Designing a small helical binder for a Halogeometricum cupin

A tyrosine sat on a strand of the target, a cupin from Halogeometricum, amid a patch of aspartates and glutamates interrupted by arginines. A helical minibinder of 82 residues was set against this largely acidic surface. All structures and binding effects described here were inferred by computation rather than observed.

Target sequence: MSHTKANYRDGDEKADGMYFLREELAAEKLGLTVVEADPDWTGMEHDHADEDHEEVYYLVEGAATLHVDDESVDLEPGDAVRVSPDASRKLENGSEESRLVVAGAP

Starting binder: NELLKKFRKAQKRLANAPRRIYRRVVKRAKKAAAQGGEEGRTALLPGTIAANVPRAIAQSRFKREALRNLLRLRRELIEQNQ

A model of the two together, with the target as the first chain:
């Protein structure tokens, strides 16, 4: 088939509020993750130096802060941030529900 | 049946939404209480929690979307058996 459709709400929640779509889409070159961040939700600090892939964080709705190394980036709906593989990142939600999409490649 | 598995997951997720929201309301109240001030002094009162939880449930976009998704999957199951 030339395409595969999946709704992230149909999949497994792999971690609190995080839905990974790579397997359901059978994607070979891209990762795609949806984050449903509850009020005061905080992701873990991490990097992807070992995987050597870049990521883009895109805020769909709500308001959140992305901490990258020693800087903080406030996000509004429509904002996107590219994060290099070796940079440490941590997503922090505020007082409302926020939805983000995180894409990664390779 | 993959569609039935998706439907059962959606049911479980919707059923758990009130408890998840309750835990978040309490967590926020504990954070406010630790910070002090006017809101900190009242944050953990049972009356404050009792008012905040139903409001949070009523206002949750994630809960409404979970319900909408469950109804979509039910419709797809009905159509699959036609």
């Amino acid at each position: 088939m030339s395409h595969t459709k999946a709704n992230y709400r149909d999949g497994d929640e792999k971690a609190d509020g995080m839905y990974f779509l790579r397997e359901e889409l059978a994607a070979e070159k891209l990762g795609l993750t949806v984050v449903e961040a509850d009020p005061d939700w905080t992701g873990m600090e991490h990097d992807h130096a070992d995987e050597d892939h870049e990521e883009v964080y895109y805020l769909v709705e709500g308001a959140a802060t992305l901490h990258v190394d020693d800087e903080s980036v406030d996000l509004e709906p429509g904002d996107a941030v590219r994060v290099s593989p070796d940079a440490s990142r941590k997503l922090e939600n505020g007082s409302e529900e926020s939805r983000l999409v995180v894409a990664g490649a390779p | 049946n993959e569609l039935l598995k998706k439907f059962r997951k959606a049911q479980k997720r919707l059923a758990n939404a009130p408890r998840r929201i309750y835990r978040r309301v309490v967590k926020r109240a504990k954070k406010a209480a630790a910070q002090g001030g006017e809101e900190g002094r009242t944050a953990l009162l049972p009356g404050t929690i009792a008012a905040n939880v139903p409001r949070a449930i009523a206002q949750s976009r994630f809960k409404r979307e979970a319900l909408r998704n469950l109804l979509r999957l039910r419709r797809e199951l009905i159509e699959q058996n036609q």

The binder met the target mainly through helices 1 and 4. A script chose the changes, always in the binder, and each design was built from and compared with the running best, initially the starting sequence.

Calculations indicated that Lys31 to Asn, Phe62 to Trp and Asn69 to His strongly disfavored complex formation. On helix 4, Phe62 had rested against target Glu36, Ala37 and Glu97, and Asn69 had hydrogen-bonded to target Asp10. Lys31, on helix 1, had only grazed target Asp40. The variant could not be placed reliably, perhaps because the larger indole did not fit the phenyl ring's seat.

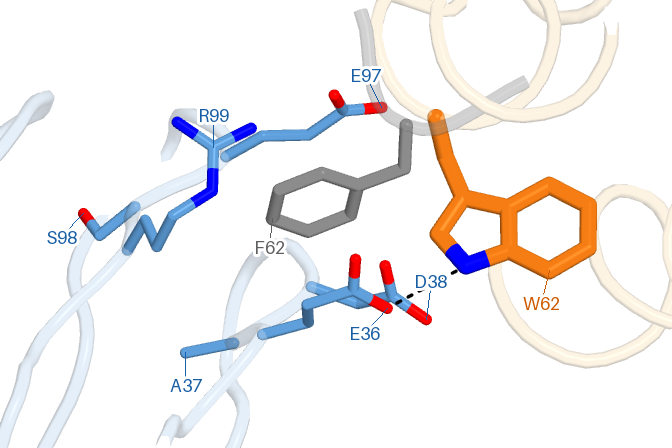
Phe62 to Trp beside target Glu36, Ala37 and Glu97, with the old side chain gray, the new one orange and target residues blue. The close-ups each come from a single predicted structure, whose polar contacts are dashed; a bond that most other predictions lack is treated as absent in the text.

With Arg23 to Lys, Arg24 to Met and Pro54 to Arg, modelled binding rose. On helix 1, Lys23 formed a salt bridge with target Asp16, where Arg23 had held no steady contact. Met24 gave up the arginine's bridges to target Asp16 and Asp38 and lay against target Pro39, a suitable nonpolar partner. Arg54, on helix 3, made no lasting contact. Credit could not be divided, and all three changes entered the running best.

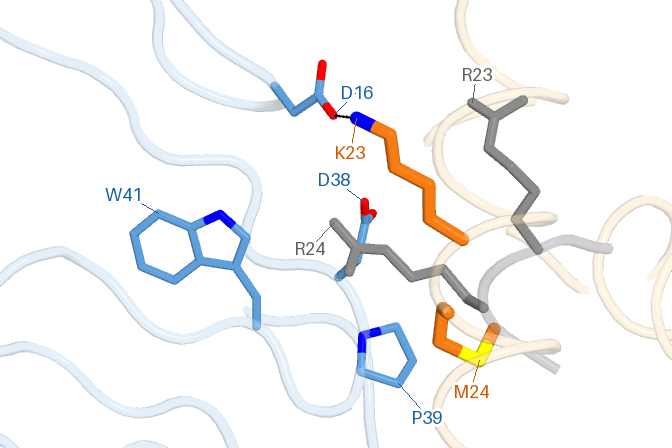
Arg24 to Met and Arg23 to Lys near target Asp16, Asp38 and Pro39.

The variant with Lys6 to His, Arg20 to Asn and Arg72 to Lys showed poorer predicted binding. Arg20, on helix 1, had bridged target Glu13, Glu36 and Asp38 and hydrogen-bonded to target Tyr19. Short, neutral asparagine kept none of this, a likely cause of the decline. Lys72, on helix 4, also lost a salt bridge to target Asp10, although His6 still touched that residue.

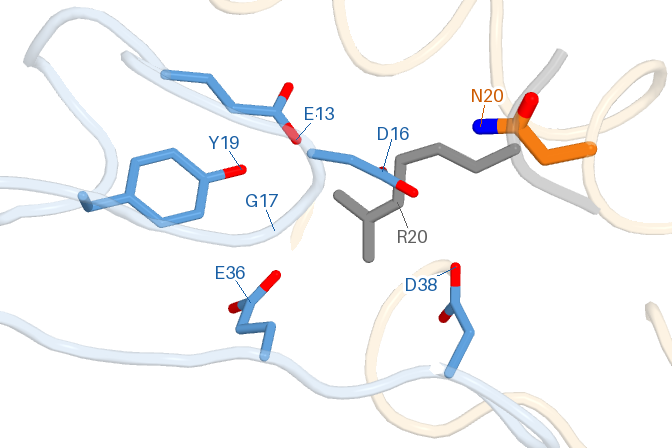
Arg20 to Asn facing target Glu13, Tyr19, Glu36 and Asp38.

For Ala32 to Leu, Arg41 to Glu and Asn69 to Asp, expected affinity was essentially unaltered. Positions 32 and 41 stayed clear of the target. Asp69 traded hydrogen bonds with target Arg9 and Asp10 for a salt bridge to that arginine, while binder Arg13 and Arg20 lost their hydrogen bonds to target Tyr19. Gains and losses may have cancelled, and the changes were not kept.

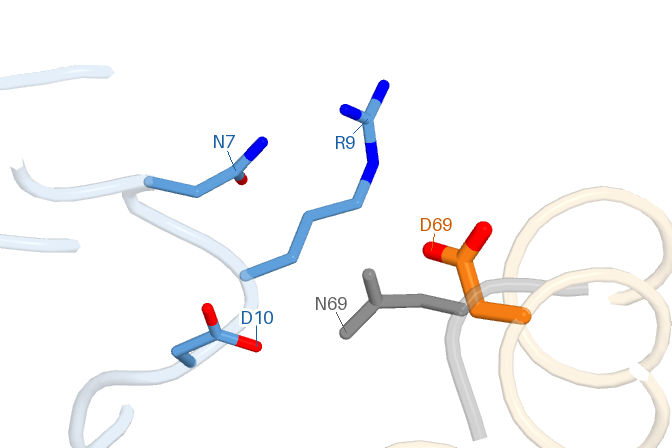
Asn69 to Asp beside target Arg9 and Asp10.

After Arg13 to Lys, Lys23 to Ser and Glu65 to Trp, predicted affinity fell far below the running best. No dependable complex emerged. Glu65, on helix 4, had paired with target Arg9 and Arg99, which uncharged tryptophan could not do through salt bridges. Arg13's hydrogen bond to target Tyr19 and Lys23's bridge to target Asp16 were also at stake.

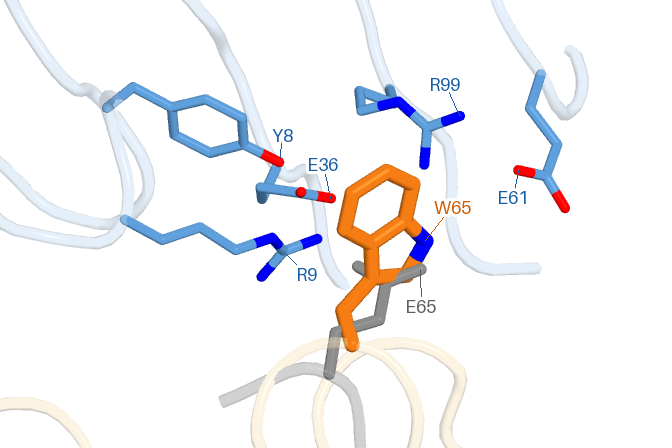
Glu65 to Trp near target Arg9, Glu36, Glu61 and Arg99.

Arg13 to Lys, Arg20 to Ala and Ser60 to Lys were evaluated together, and the computed call was strongly unfavorable. The binder's position became uncertain. Alanine removed Arg20's charge and reach, and the loop residue Ser60 had hydrogen-bonded to target Glu97. Lys13 kept its charge but lacked the flat guanidinium group that may have suited target Tyr19.

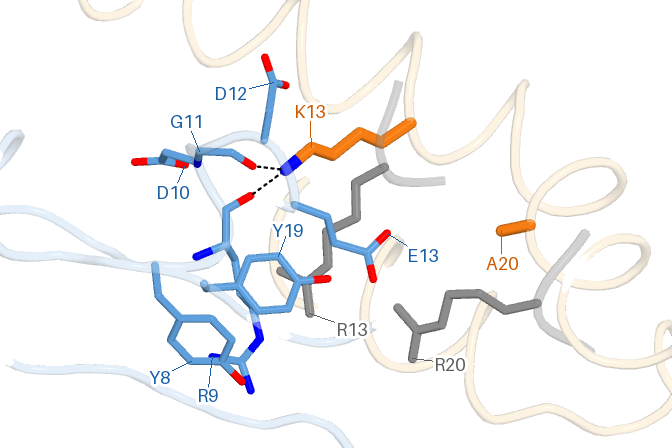
Arg13 to Lys and Arg20 to Ala near target Arg9, Glu13 and Tyr19.

Arg13 to Phe, Arg28 to Trp and Asn69 to Ile were calculated to disfavor the complex heavily. Arg28, on helix 1, had formed a salt bridge with target Asp40, and the other two had made hydrogen bonds. No trustworthy arrangement was found, plausibly because hydrophobic side chains left the target's polar groups without partners.

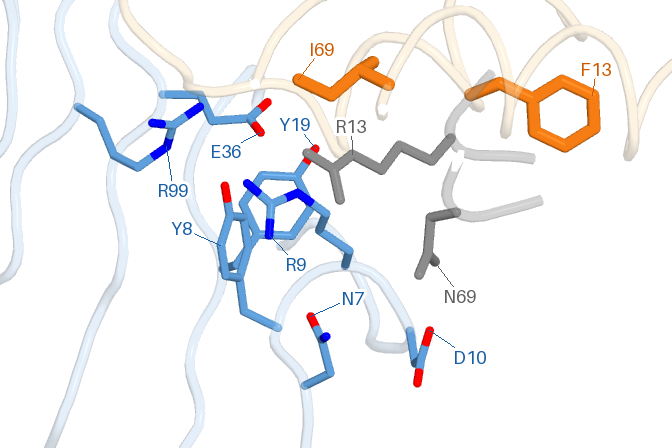
Arg13 to Phe and Asn69 to Ile, overlaid on the earlier pose, near target Arg9, Asp10 and Tyr19.

With Thr42 to Val, Lys63 to His and Arg68 to Glu, binding increased in the model. Neither position 42 on helix 2 nor positions 63 and 68 on helix 4 steadily touched the target, before or after. Elsewhere, binder Asn16 gained a hydrogen bond to target Asp16, and Arg20 lost its bond to target Tyr19. The contacts did not clearly explain the gain. This design became the running best.

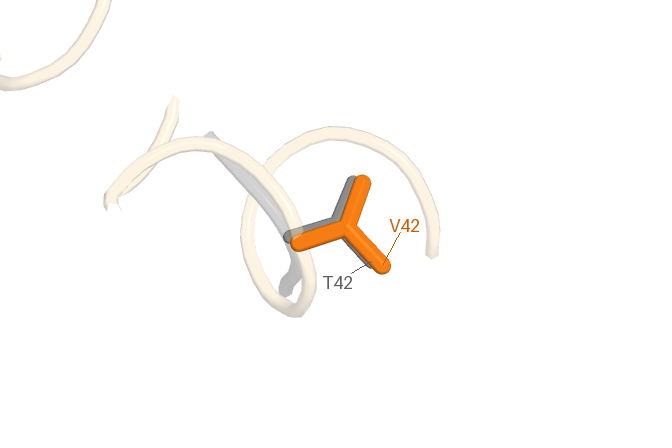
Thr42 to Val, with no target residue close enough to draw.

The variant carrying Lys27 to Ala, Ser60 to Asp and Phe62 to Val showed much poorer predicted binding. Its placement was unreliable. Lys27 had hydrogen-bonded to the backbone of target Asp40, which alanine's side chain could not do. Aspartate probably met repulsion from target Glu97, and valine offered less surface than the ring that had now also touched target Arg99.

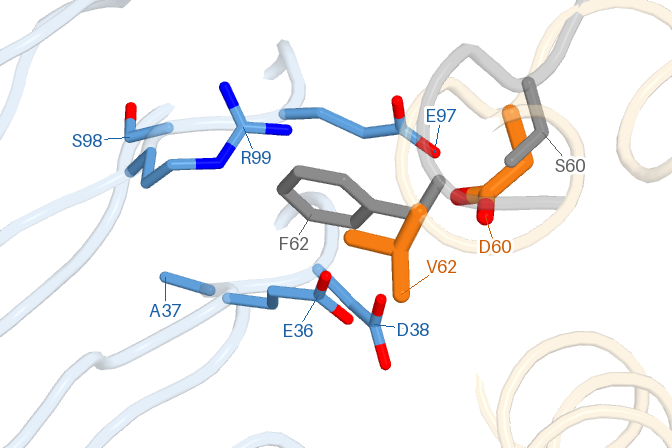
Phe62 to Val and Ser60 to Asp, overlaid on the earlier pose, near target Glu36, Glu97 and Arg99.

For Arg20 to Trp, Glu65 to Trp and Arg72 to His, expected affinity was severely compromised. Each original residue had formed salt bridges, Arg20 and Arg72 with target carboxylates and Glu65 with target arginines. No convincing complex remained, suggesting that bulky rings could not stand in for complementary charges.

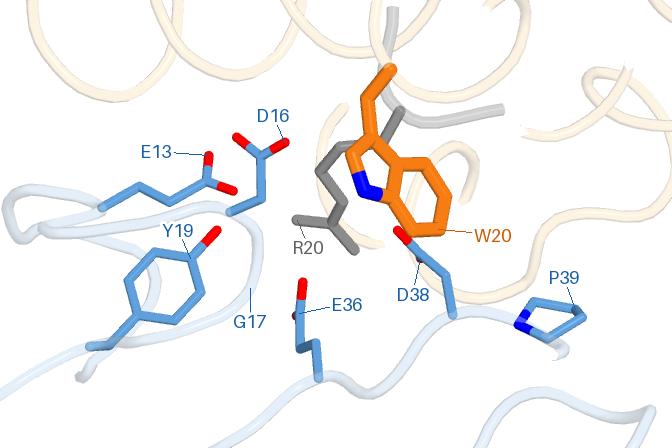
Arg20 to Trp, overlaid on the earlier pose, among target Glu13, Asp16, Glu36 and Asp38.

Arg13 to Tyr, Phe62 to Asn and Glu65 to Gln left predicted affinity greatly diminished. The binder found no secure position. Tyrosine lacked the charge for Arg13's bridge to target Glu36, and asparagine lacked Phe62's broad nonpolar face. Glutamine kept Glu65's shape without its attraction to the target arginines. Any of these losses could have contributed.

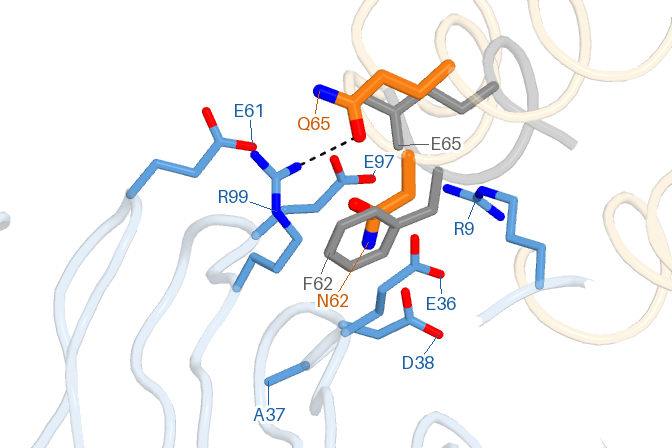
Phe62 to Asn and Glu65 to Gln near target Arg9, Glu36, Glu97 and Arg99.

The computed verdict on Met24 to Arg, Ala32 to Leu and Gly47 to Ala was unfavorable. The restored Arg24 lay against target Pro39, as methionine had, without recovering its original salt bridges. Positions 32 and 47 made no steady contact, while binder Lys9 slipped away from target Gly11 and Asp12. Methionine may have suited the proline better, though that change was not isolated.

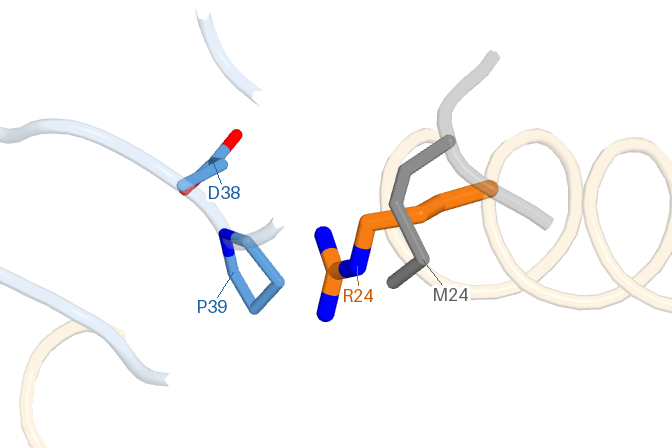
Met24 to Arg beside target Asp38 and Pro39.

Calculations indicated that Arg20 to His, Ser60 to Lys and Phe62 to Arg strongly disfavored association. The complex could not be modelled with confidence. Histidine, short and mostly neutral, was unlikely to span Arg20's acidic partners. The new positive charges might have seemed suited to target Glu97, but the close fit of serine and phenylalanine perhaps mattered more.

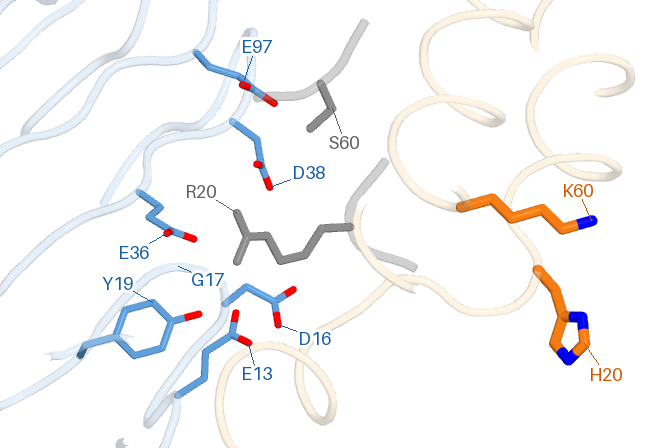
Arg20 to His and Ser60 to Lys, overlaid on the earlier pose, near target Glu13, Asp38 and Glu97.

With Ser60 to Gly, Arg72 to Lys and Leu73 to Arg, modelled binding dropped steeply. No settled pose resulted. Glycine removed the hydroxyl available to target Glu97 and may have loosened the loop. Lys72 had earlier failed to keep the bridge to target Asp10. Leu73 had only brushed that residue, so its replacement may instead have disturbed the binder's fold.

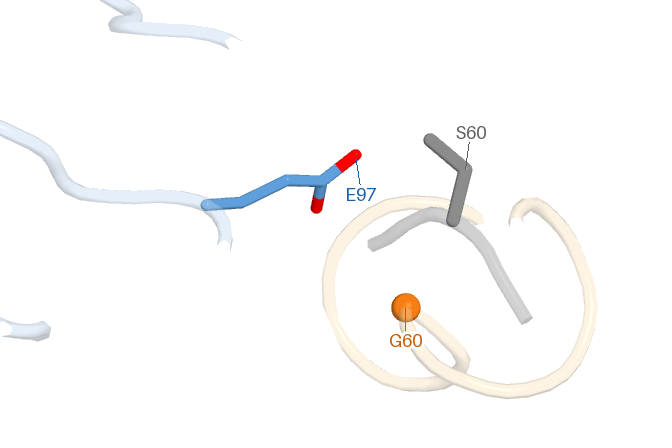
Ser60 to Gly, overlaid on the earlier pose, beside target Glu97.

The variant with Ala17 to Val, Pro18 to Ile and Ala32 to Leu showed better predicted binding. None of these helix 1 positions steadily contacted the target, before or after. Nearby, however, binder Lys12 and Arg19 gained salt bridges to target Asp12 and Glu13, respectively, while Lys6 and Lys9 lost some contacts. Removing a proline may have restored backbone hydrogen bonding and repositioned the helix. Leu32 had already appeared in designs that brought no gain. All three changes joined the running best.

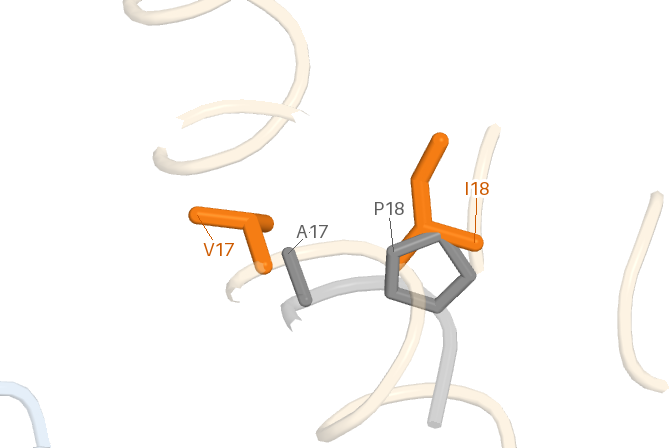
Ala17 to Val and Pro18 to Ile, with no target residue close enough to draw.

For Lys9 to Glu, Phe62 to Leu and Glu65 to Asp, expected affinity was badly compromised. The binder could not be located reliably. Glu9 put a negative charge where lysine had touched target Asp10. The other changes were conservative, but leucine lacked the flat ring, and aspartate may have been too short to join target Arg9 and Arg99.

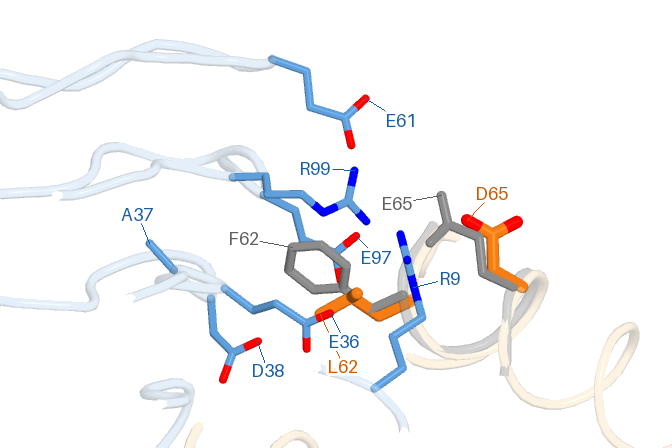
Phe62 to Leu and Glu65 to Asp, overlaid on the earlier pose, near target Arg9, Glu97 and Arg99.

After Arg20 to Leu, Arg28 to Asn and Arg61 to Gln, predicted affinity lay far below the running best. No credible pose was obtained. Arg61, on helix 4, had bridged target Glu61 and hydrogen-bonded with target Glu97. Neutralizing it along with Arg20 and Arg28 probably removed much of the attraction to the acidic surface.

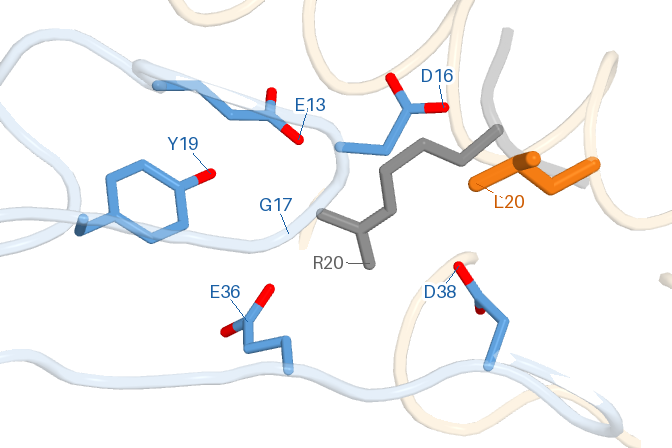
Arg20 to Leu among target Glu13, Tyr19, Glu36 and Asp38.

The overall best design carried Val17, Ile18, Lys23, Met24, Leu32, Val42, Arg54, His63 and Glu68. It was predicted to bind far better than the start, through a confidently modelled interface.

Final binder: NELLKKFRKAQKRLANVIRRIYKMVVKRAKKLAAQGGEEGRVALLPGTIAANVRRAIAQSRFHREALENLLRLRRELIEQNQ

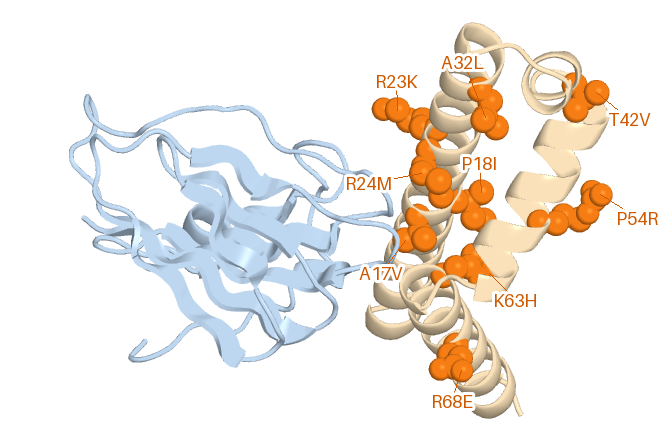
The final complex, with the target pale blue, the binder pale orange and side chains that differ from the start as orange spheres.

The predictions favored long, positive side chains along helix 1. Arg20 reached target Glu13, Glu36 and Asp38, and Arg13 engaged target Tyr19 and Glu36. Lys12, Arg19, Lys23 and Arg28 met further carboxylates, while Met24 offered a nonpolar surface to target Pro39. Around the start of helix 4, they favored a small hydroxyl at position 60 for target Glu97, arginine at 61 for target Glu61, a phenyl ring at 62, and glutamate at 65 for target Arg9 and Arg99.

Because changes came in groups, these individual preferences remained inferences. Still, every design that replaced Arg13, Arg20, Ser60, Phe62 or Glu65 fared worse, even with similar side chains. The predictions thus argued against shortening or neutralizing the charged anchors and against resizing Ser60 or Phe62. They favored keeping those residues and varying positions with no steady target contact, which accounted for most of the retained changes.